# Fitting a nanobody to a single-stranded DNA-binding protein

This site on the single-stranded DNA-binding protein of Xylella fastidiosa poses a mixed chemical problem. Its strands and loops place hydrophobic side chains beside backbone groups and charges of both signs, so a binder must cover the greasy parts while compensating polar groups for the water they lose.

Target sequence: MSIVRVKDTVLIERSVNTKMGPQVFREQRASVVMGGAYETVFNLKLGTDPLYFTGDYLIHPDSYGTDDYGNLVLRRIKLISLSSALKEFASKESVSLVSSKVA

Starting nanobody: QVQLQESGGGLVQPGGSLRLSCAASGFILDVYSISWVRQAPEKGLEWVSTIIYNGARTYYKDSVKGRFTVSRDNAKNTLYLQMNSLKPEDAAQYYCARIIEENLDEDLDEADLRGQGTQVTVSS

This is the structural model for those sequences.
């Protein structure tokens, strides 16, 4: 389970010259929390998404795909907030517990 | 479905003006960079102008700078290219094109979305 940490809301614009003209792409600084005490920093490609608020995140399942050989690969990284993910799981557990008590 | 539809082309004399429209449907135009490109007969695609997301900056090919103006009407989800002081060299099929970052691997040969185009003819 990879934790992604966002420490600021600074938009990074990456300029690229293409055959269809100059383009500017949107990125945000993030880091992957590694084992031990350190993090690996990377630029998160935003596409059309708004900037992420600061906080801790999980990698959203939509970030994954498969290559031509059937290997699991990481495509464009999308994030889901840790609190939202935990709230979703907690909500499912609450429904399950309520059903058990009725029985 | 997502679409771009160009319109507003026609026949004009040298020195004349035309305004092209690029209407987007199925997506919000404002959050994308959109380019105007053109193609003359037996020529490759030529970049003309770009407006980046939110309309924050505009870019122009040197040969059209000062004559062409790109603009955006987000309420109508439509992009415009105002073309003034038209020259015979401007005659071409004009397209608006959307480009996404995933197309930047090795070679960005085509937009992820482009309309059918609109013809601009300049009599000489």
């Amino acid at each position: 389970m990879s934790i992604v940490r966002v420490k600021d809301t600074v938009l990074i614009e990456r300029s690229v010259n293409t055959k269809m003209g100059p383009q500017v792409f949107r990125e945000q600084r993030a880091s992957v929390v590694m084992g031990g005490a350190y993090e690996t920093v990377f630029n998160l490609k935003l596409g059309t998404d708004p900037l992420y608020f600061t906080g801790d995140y999980l990698i959203h399942p939509d970030s994954y795909g498969t290559d031509d050989y059937g290997n699991l690969v990481l495509r464009r990284i999308k994030l889901i907030s840790l609190s939202s993910a935990l709230k979703e799981f907690a909500s499912k557990e609450s429904v399950s517990l309520v059903s058990s008590k009725v029985a | 479905q997502v679409q771009l539809q160009e319109s507003g082309g026609g026949l004009v004399q040298p020195g004349g003006s035309l305004r092209l429209s690029c209407a987007a449907s199925g997506f919000i135009l404002d959050v994308y960079s959109i380019s105007w490109v053109r193609q003359a007969p037996e020529k490759g695609l030529e970049w003309v102008s770009t407006i980046i997301y939110n309309g924050a900056r505009t870019y122009y090919k040197d040969s059209v700078k000062g004559r062409f103006t790109v603009s955006r009407d987000n309420a109508k989800n439509t992009l415009y290219l105002q073309m003034n002081s038209l020259k015979p060299e401007d005659a071409a099929q004009y397209y608006c094109a959307r480009i996404i970052e995933e197309n930047l691997d090795e070679d960005l040969d085509e937009a992820d979305l482009r309309g059918q185009g609109t013809q601009v003819t300049v009599s000489s």

All structures and outcomes here come from computation, not measurement. Numbering is sequential along each chain and follows no antibody scheme. Target residues are marked as such, and all others belong to the nanobody. Each mutant is built on and compared with the baseline, the best design so far.

## 1. L104V

In CDR3, L104 rests against target V16 and F25. What does a shorter, branched side chain do here?

Prediction: The replacement is predicted to strengthen binding and joins the baseline. V104 keeps both contacts and adds target T18, while D105 gains a salt bridge to target R14. Valine may let the loop settle closer.

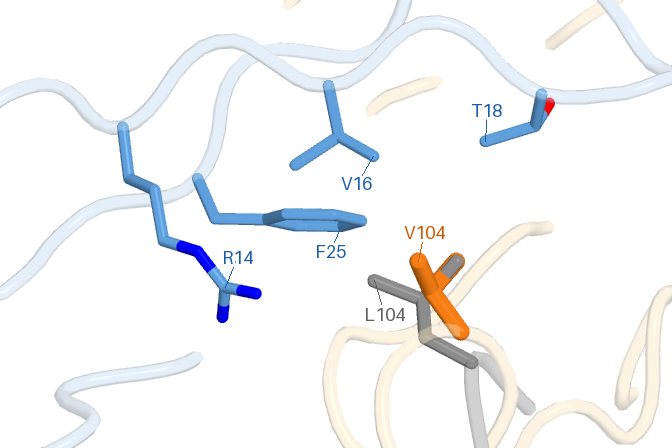
L104V is shown with the old side chain in gray, the new one in orange, and target R14, V16, T18 and F25 in blue. The close-ups each come from a single predicted structure, whose polar contacts are dashed; some don't hold up in repeat predictions, and the text doesn't count them.

## 2. S35D

S35 in CDR1 hydrogen-bonds to target Q23 and the backbone of target M20. How does aspartate fare?

Prediction: Binding is predicted to weaken greatly, so S35 stays. The mutant yields no reliable pose from which to read contacts. Burying a larger, charged group against uncharged partners is a plausible cost.

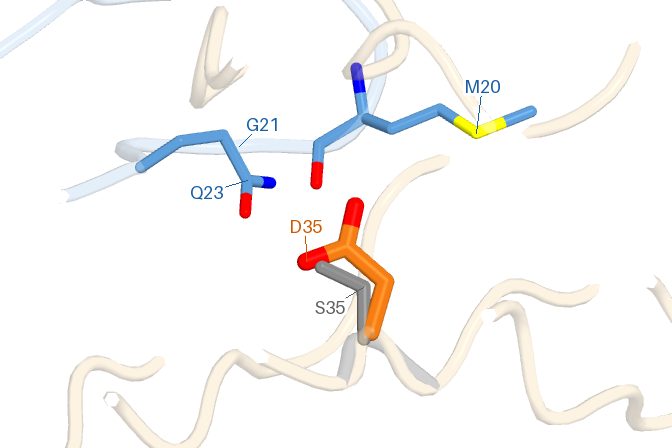
S35D is laid onto the baseline pose beside target M20, G21 and Q23.

## 3. S35N

What if neutral asparagine takes the place of S35 next to target M20 and Q23?

Prediction: This is predicted to weaken binding, and serine remains. N35 makes both hydrogen bonds, but S33 loses its bond to target Q23 and D105 its bridge to target R14. The extra bulk probably shifts the surrounding interface.

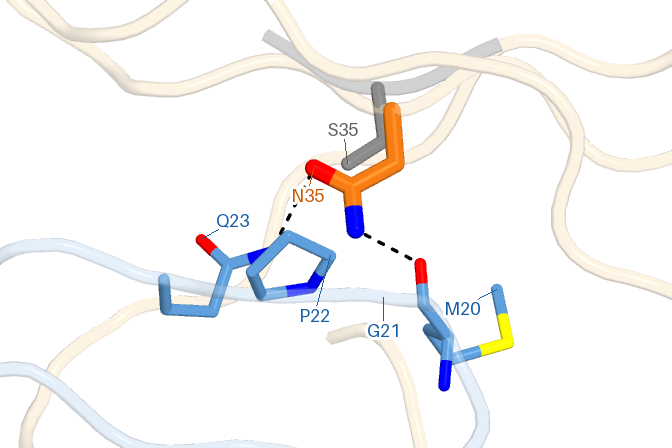
S35N appears with target M20, G21, P22 and Q23.

## 4. S33N

Nearby in CDR1, S33 hydrogen-bonds to target Q23. What does asparagine do at this position?

Prediction: S33N is predicted to strengthen binding and is carried forward. N33 bonds to the backbone of target V24 instead. The longer amide may suit this spot because it reaches the strand's backbone, a relatively fixed partner.

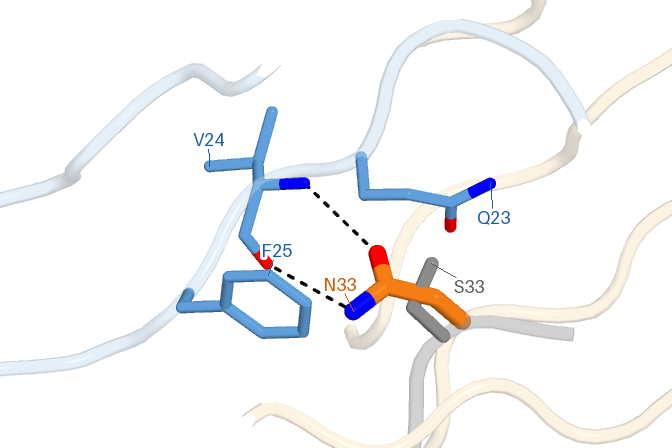
S33N is shown beside target Q23, V24 and F25.

## 5. T50L/E101D

T50 in CDR2 hydrogen-bonds to the backbone of target M20. E101 in CDR3 forms a salt bridge with target R14 and lies against target F25 and K45. What follows from replacing both?

Prediction: The pair is predicted to weaken binding and is dropped. L50 touches target P22 and Q23, but its side chain cannot hydrogen-bond. D101 retains the salt bridge. The lost backbone bond is a possible cause, though neither replacement is isolated.

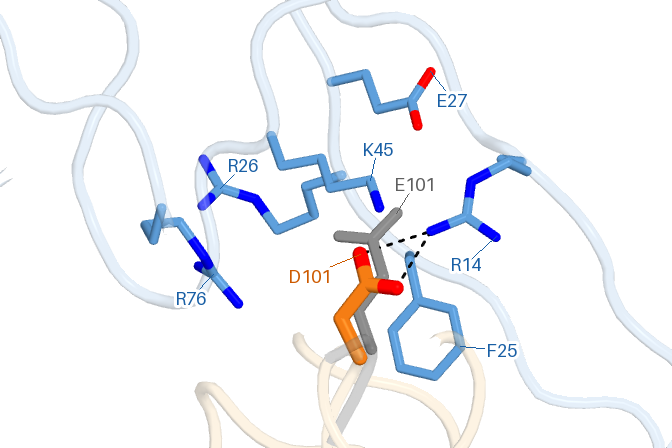
E101D is drawn among target R14, F25, E27 and K45.

## 6. E102D

E102 in CDR3 forms a salt bridge with target R76. Does the length of this acid matter?

Prediction: Predicted binding is essentially unchanged, and the baseline keeps E102. D102 only grazes target R76, which suggests that a close salt bridge is dispensable while the negative charge remains.

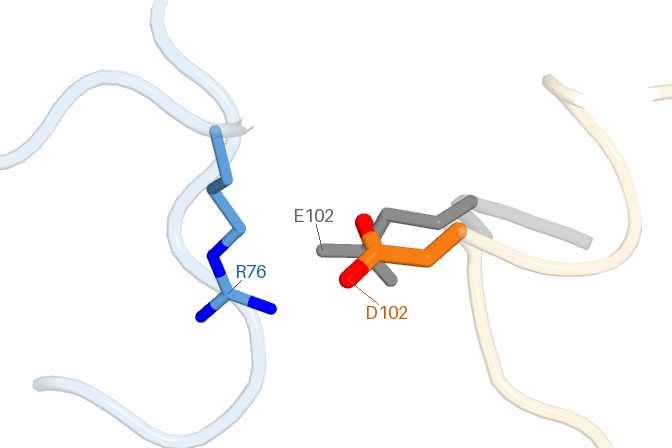
E102D is shown with target R76.

## 7. N33L/I100Y

N33 bonds to the backbone of target V24, while I100 in CDR3 hardly meets target F25. How do leucine and tyrosine compare?

Prediction: Together they are predicted to weaken binding sharply, and neither is kept. No dependable pose emerges. Leucine cannot make the amide's hydrogen bond and tyrosine may crowd the loop, but their effects cannot be separated.

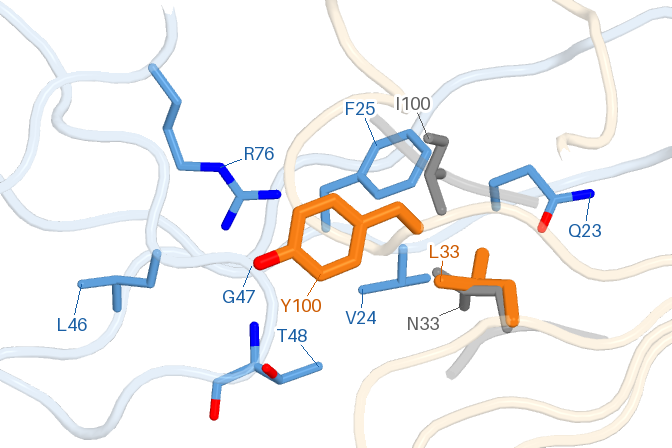
N33L/I100Y is overlaid on the baseline pose near target Q23, V24, F25 and G47.

## 8. V31D/N54G

V31 in CDR1 leans on target T48, and N54 in CDR2 has no lasting target contact. What happens with an acid at the first position and no side chain at the second?

Prediction: The combination is predicted to strengthen binding and becomes the baseline. D31 hydrogen-bonds to target T48, which G54 just brushes. N33 adds a bond to target Q23, and Y53 gains contact with target F25 while losing its bond to target E13. The new polar contact or glycine's flexibility may help the loops resettle, so neither earns sole credit.

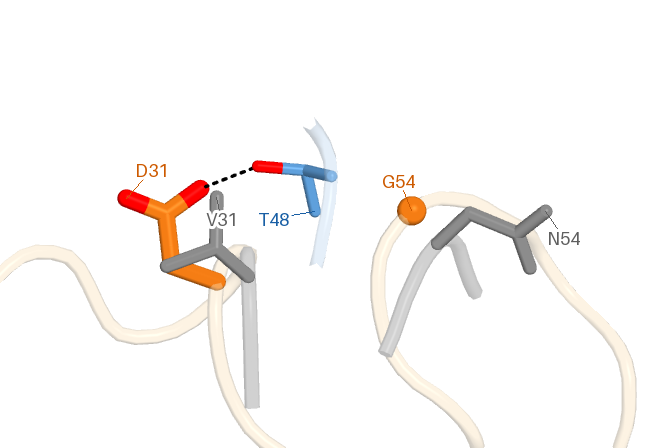
V31D/N54G is shown near target T48, with the old binder laid onto the new pose.

## 9. E101W/V104I

E101 pairs with target R14 but also sits near the like charge of target E27. V104 touches target V16, T18 and F25. What do larger hydrophobic residues do?

Prediction: They are predicted to weaken binding, leaving the baseline in place. W101 lies against target F25 and K45 without a salt bridge, and I104 makes no consistent contact. Either loss could contribute.

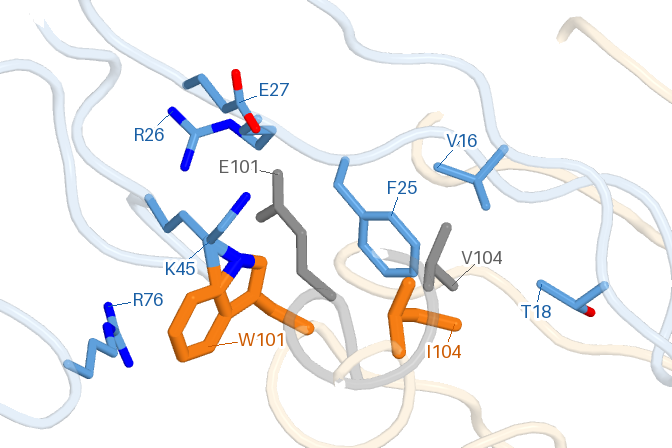
E101W/V104I appears with target V16, T18, F25, E27 and K45.

## 10. E102T

E102 now touches target K45 as well as bridging to target R76. How does a small, neutral residue fare?

Prediction: Threonine is predicted to weaken binding greatly and is discarded. T102 scarcely reaches target K45, and V104 loses its contacts with target V16, T18 and F25. Since aspartate is tolerated in mutant 6, the cause may be the missing negative charge or a loop reshaped by threonine's branching.

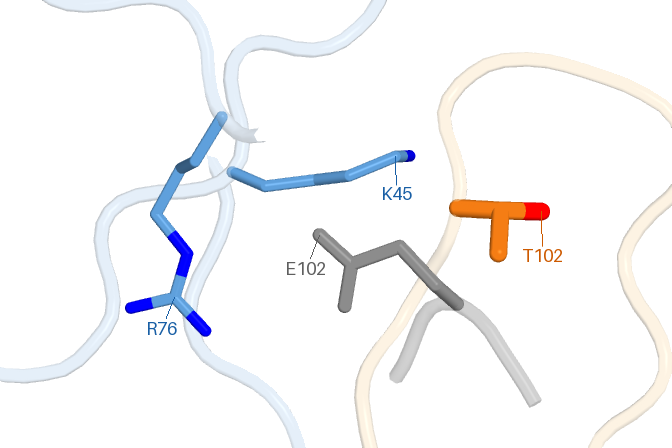
E102T is drawn with target K45 and R76.

## 11. E101W

E101 bridges to target R14 and contacts target F25, E27 and K45. What does tryptophan do when V104 is left alone?

Prediction: On its own, E101W is predicted to weaken binding severely, so E101 stays. W101 touches all those residues plus target V16, and hydrogen-bonds to target E27. Broader contact apparently cannot replace an acid beside two basic side chains. The contacts do not explain why the loss is milder with V104I.

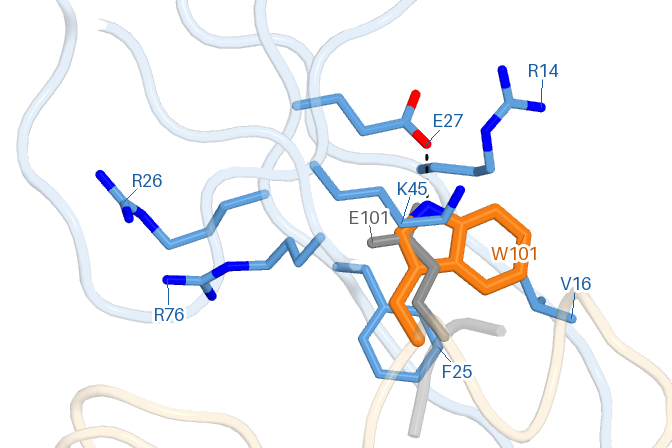
E101W is shown among target R14, V16, F25, E27 and K45.

## 12. Y53R

Y53 in CDR2 lies across target F25, R26, G47 and T48 and hydrogen-bonds to the backbone of target R26. What is the effect of arginine?

Prediction: Binding is predicted to weaken, and Y53 is retained. R53 touches only target R26, bringing two positive charges together. Repulsion and the loss of the ring's broad contact are the likely costs.

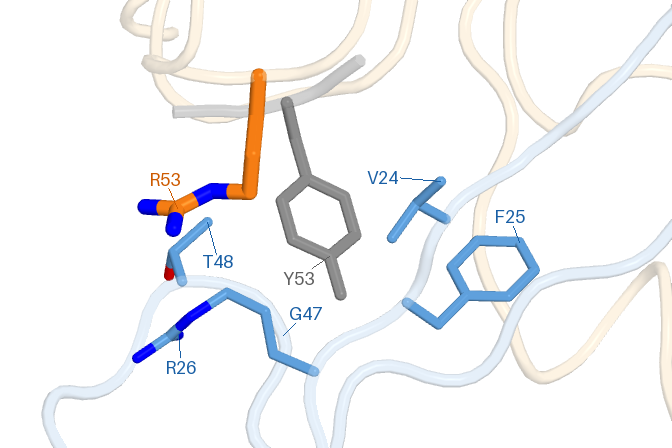
Y53R appears beside target F25, R26, G47 and T48.

## 13. D31E

D31 hydrogen-bonds to target T48. What does one more methylene group change?

Prediction: The replacement is predicted to leave binding about the same, and D31 stays. E31 makes only marginal contact with target T48, so that hydrogen bond seems to contribute little by itself.

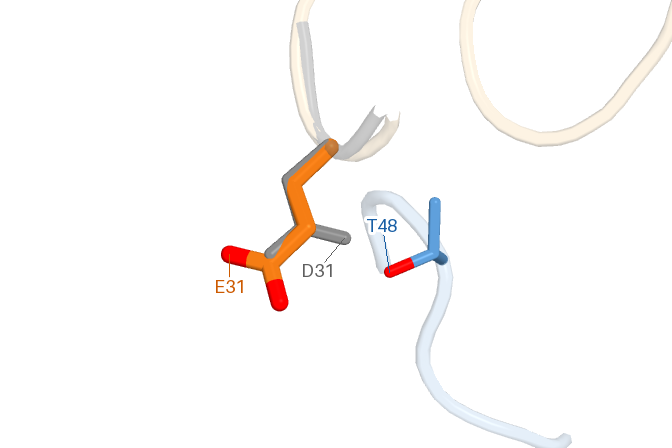
D31E is shown next to target T48.

## 14. I100V/E101F

I100 skims target F25, and E101 pairs with target R14. How does a smaller residue followed by an aromatic one fare?

Prediction: This mutant is predicted to weaken binding and is set aside. V100 meets target G47, while F101 lies against target K45, L46, G47 and R76. The lost salt bridge is a reasonable suspect, although I100V may also play a part.

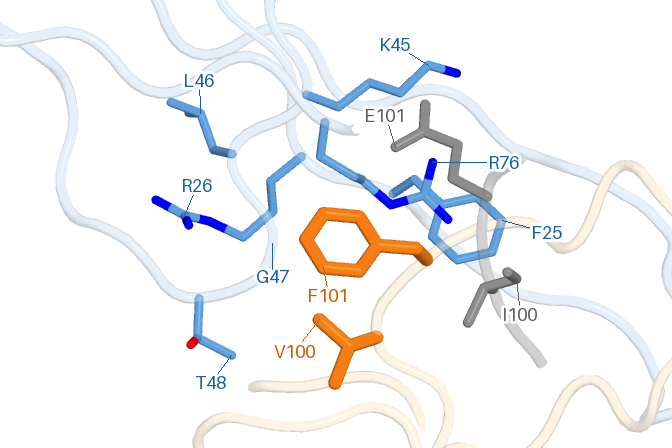
I100V/E101F is drawn with target F25, K45, L46, G47 and R76.

## 15. E101Y/D105E

E101 and D105 both form salt bridges with target R14, and D105 also pairs with target K45. What happens when one becomes tyrosine and the other a longer acid?

Prediction: The two replacements are predicted to weaken binding, and the baseline stands. Y101 touches target F25 and K45 and hydrogen-bonds to target E27, but E105 finds no regular partner. Losing the bridges from both positions probably outweighs the new bond, with each replacement's share unknown.

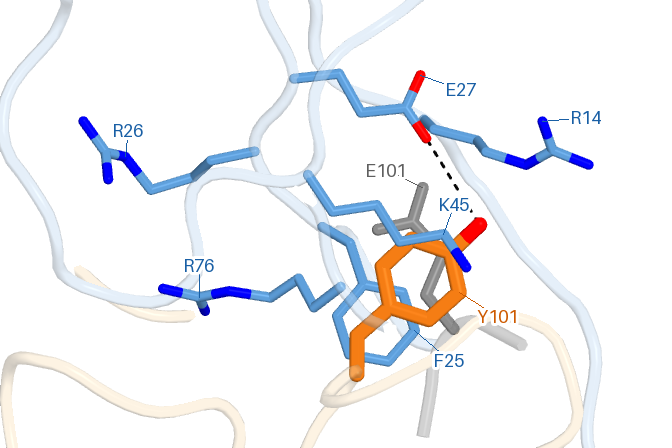
E101Y is shown near target R14, F25, E27 and K45.

## 16. E101V

E101 spans target F25, E27 and K45 and bridges to target R14. What does a compact hydrophobic residue do here?

Prediction: Valine is predicted to weaken binding greatly and is not adopted. V101 makes only glancing contact with target F25. Because small and large neutral residues both fare poorly, glutamate's charge and reach probably matter together.

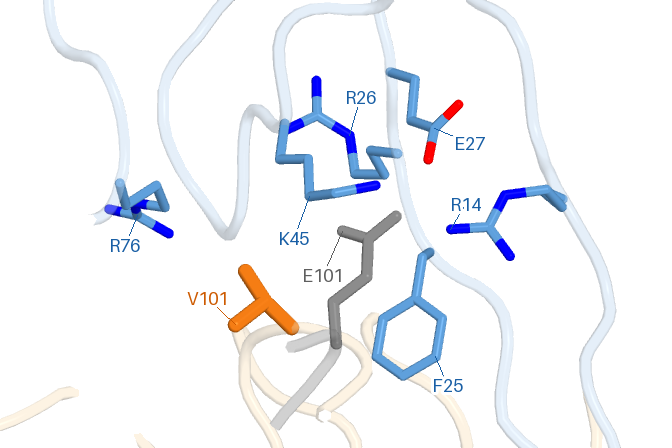
E101V appears among target R14, F25, E27 and K45.

## 17. R57W/Y59L

In CDR2, R57 forms a salt bridge with target E13, and Y59 covers target P22 and V24. What results from making both less polar?

Prediction: Binding is predicted to weaken sharply, so both original residues remain. W57 lies against target V24 and R26 with no salt bridge, and L59 keeps only target P22. The T50 backbone bond also moves from target M20 to target P22. This suggests a shifted fit that either replacement could cause.

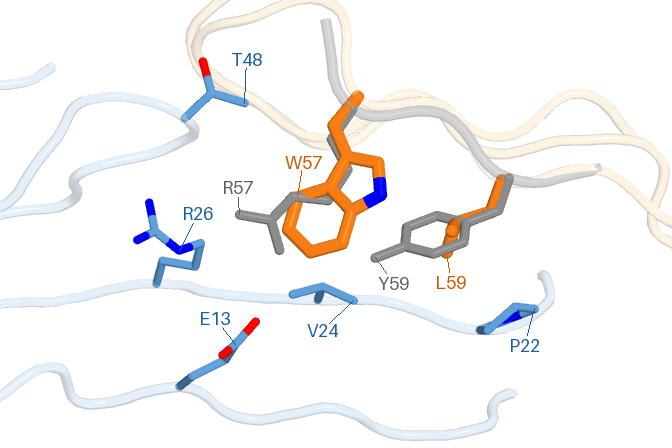
R57W/Y59L is shown with target E13, P22, V24 and R26, with the old binder laid onto the new pose.

## The final design and what the target wants

The best design is mutant 8, which carries V31D/S33N/N54G/L104V and is predicted to bind much more strongly than the start.

Final sequence: QVQLQESGGGLVQPGGSLRLSCAASGFILDDYNISWVRQAPEKGLEWVSTIIYGGARTYYKDSVKGRFTVSRDNAKNTLYLQMNSLKPEDAAQYYCARIIEENVDEDLDEADLRGQGTQVTVSS

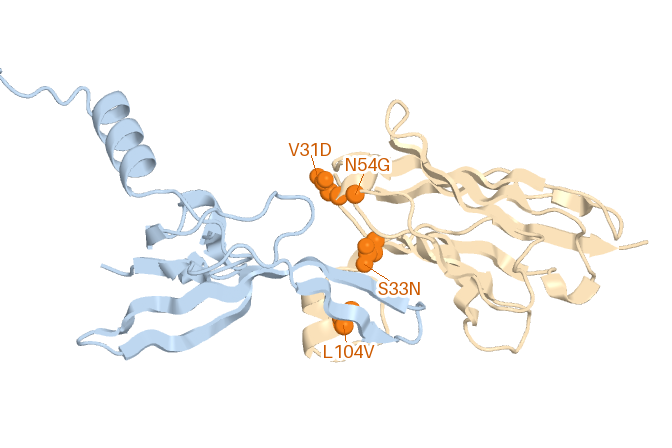
The whole final complex shows the target in pale blue and the nanobody in pale orange, with side chains that differ from the start as orange spheres.

The predictions favor an acidic CDR3 facing target R14, K45 and R76. Glutamate is preferred at 101 despite nearby target E27, either acid serves at 102, and D105 supplies further salt bridges. Beside them, compact V104 suits the patch formed by target V16, T18 and F25.

Along target M20 to R26, they favor hydrogen bonds to the backbone from side chains of suitable length: asparagine at 33, serine at 35 and probably threonine at 50. Tyrosine at 53 adds both a backbone bond and broad contact, while W47, I52, Y59 and I99 cover the same stretch in the model. R57, paired with target E13, and Y59 are best kept together. Position 31 accepts either acid alongside G54.

The predictions disfavor neutral replacements at 101 or 102, a larger or charged residue at 35, and a positive charge at 53 beside target R26. At this site, they give no support to trading well-matched polar groups for hydrophobic bulk.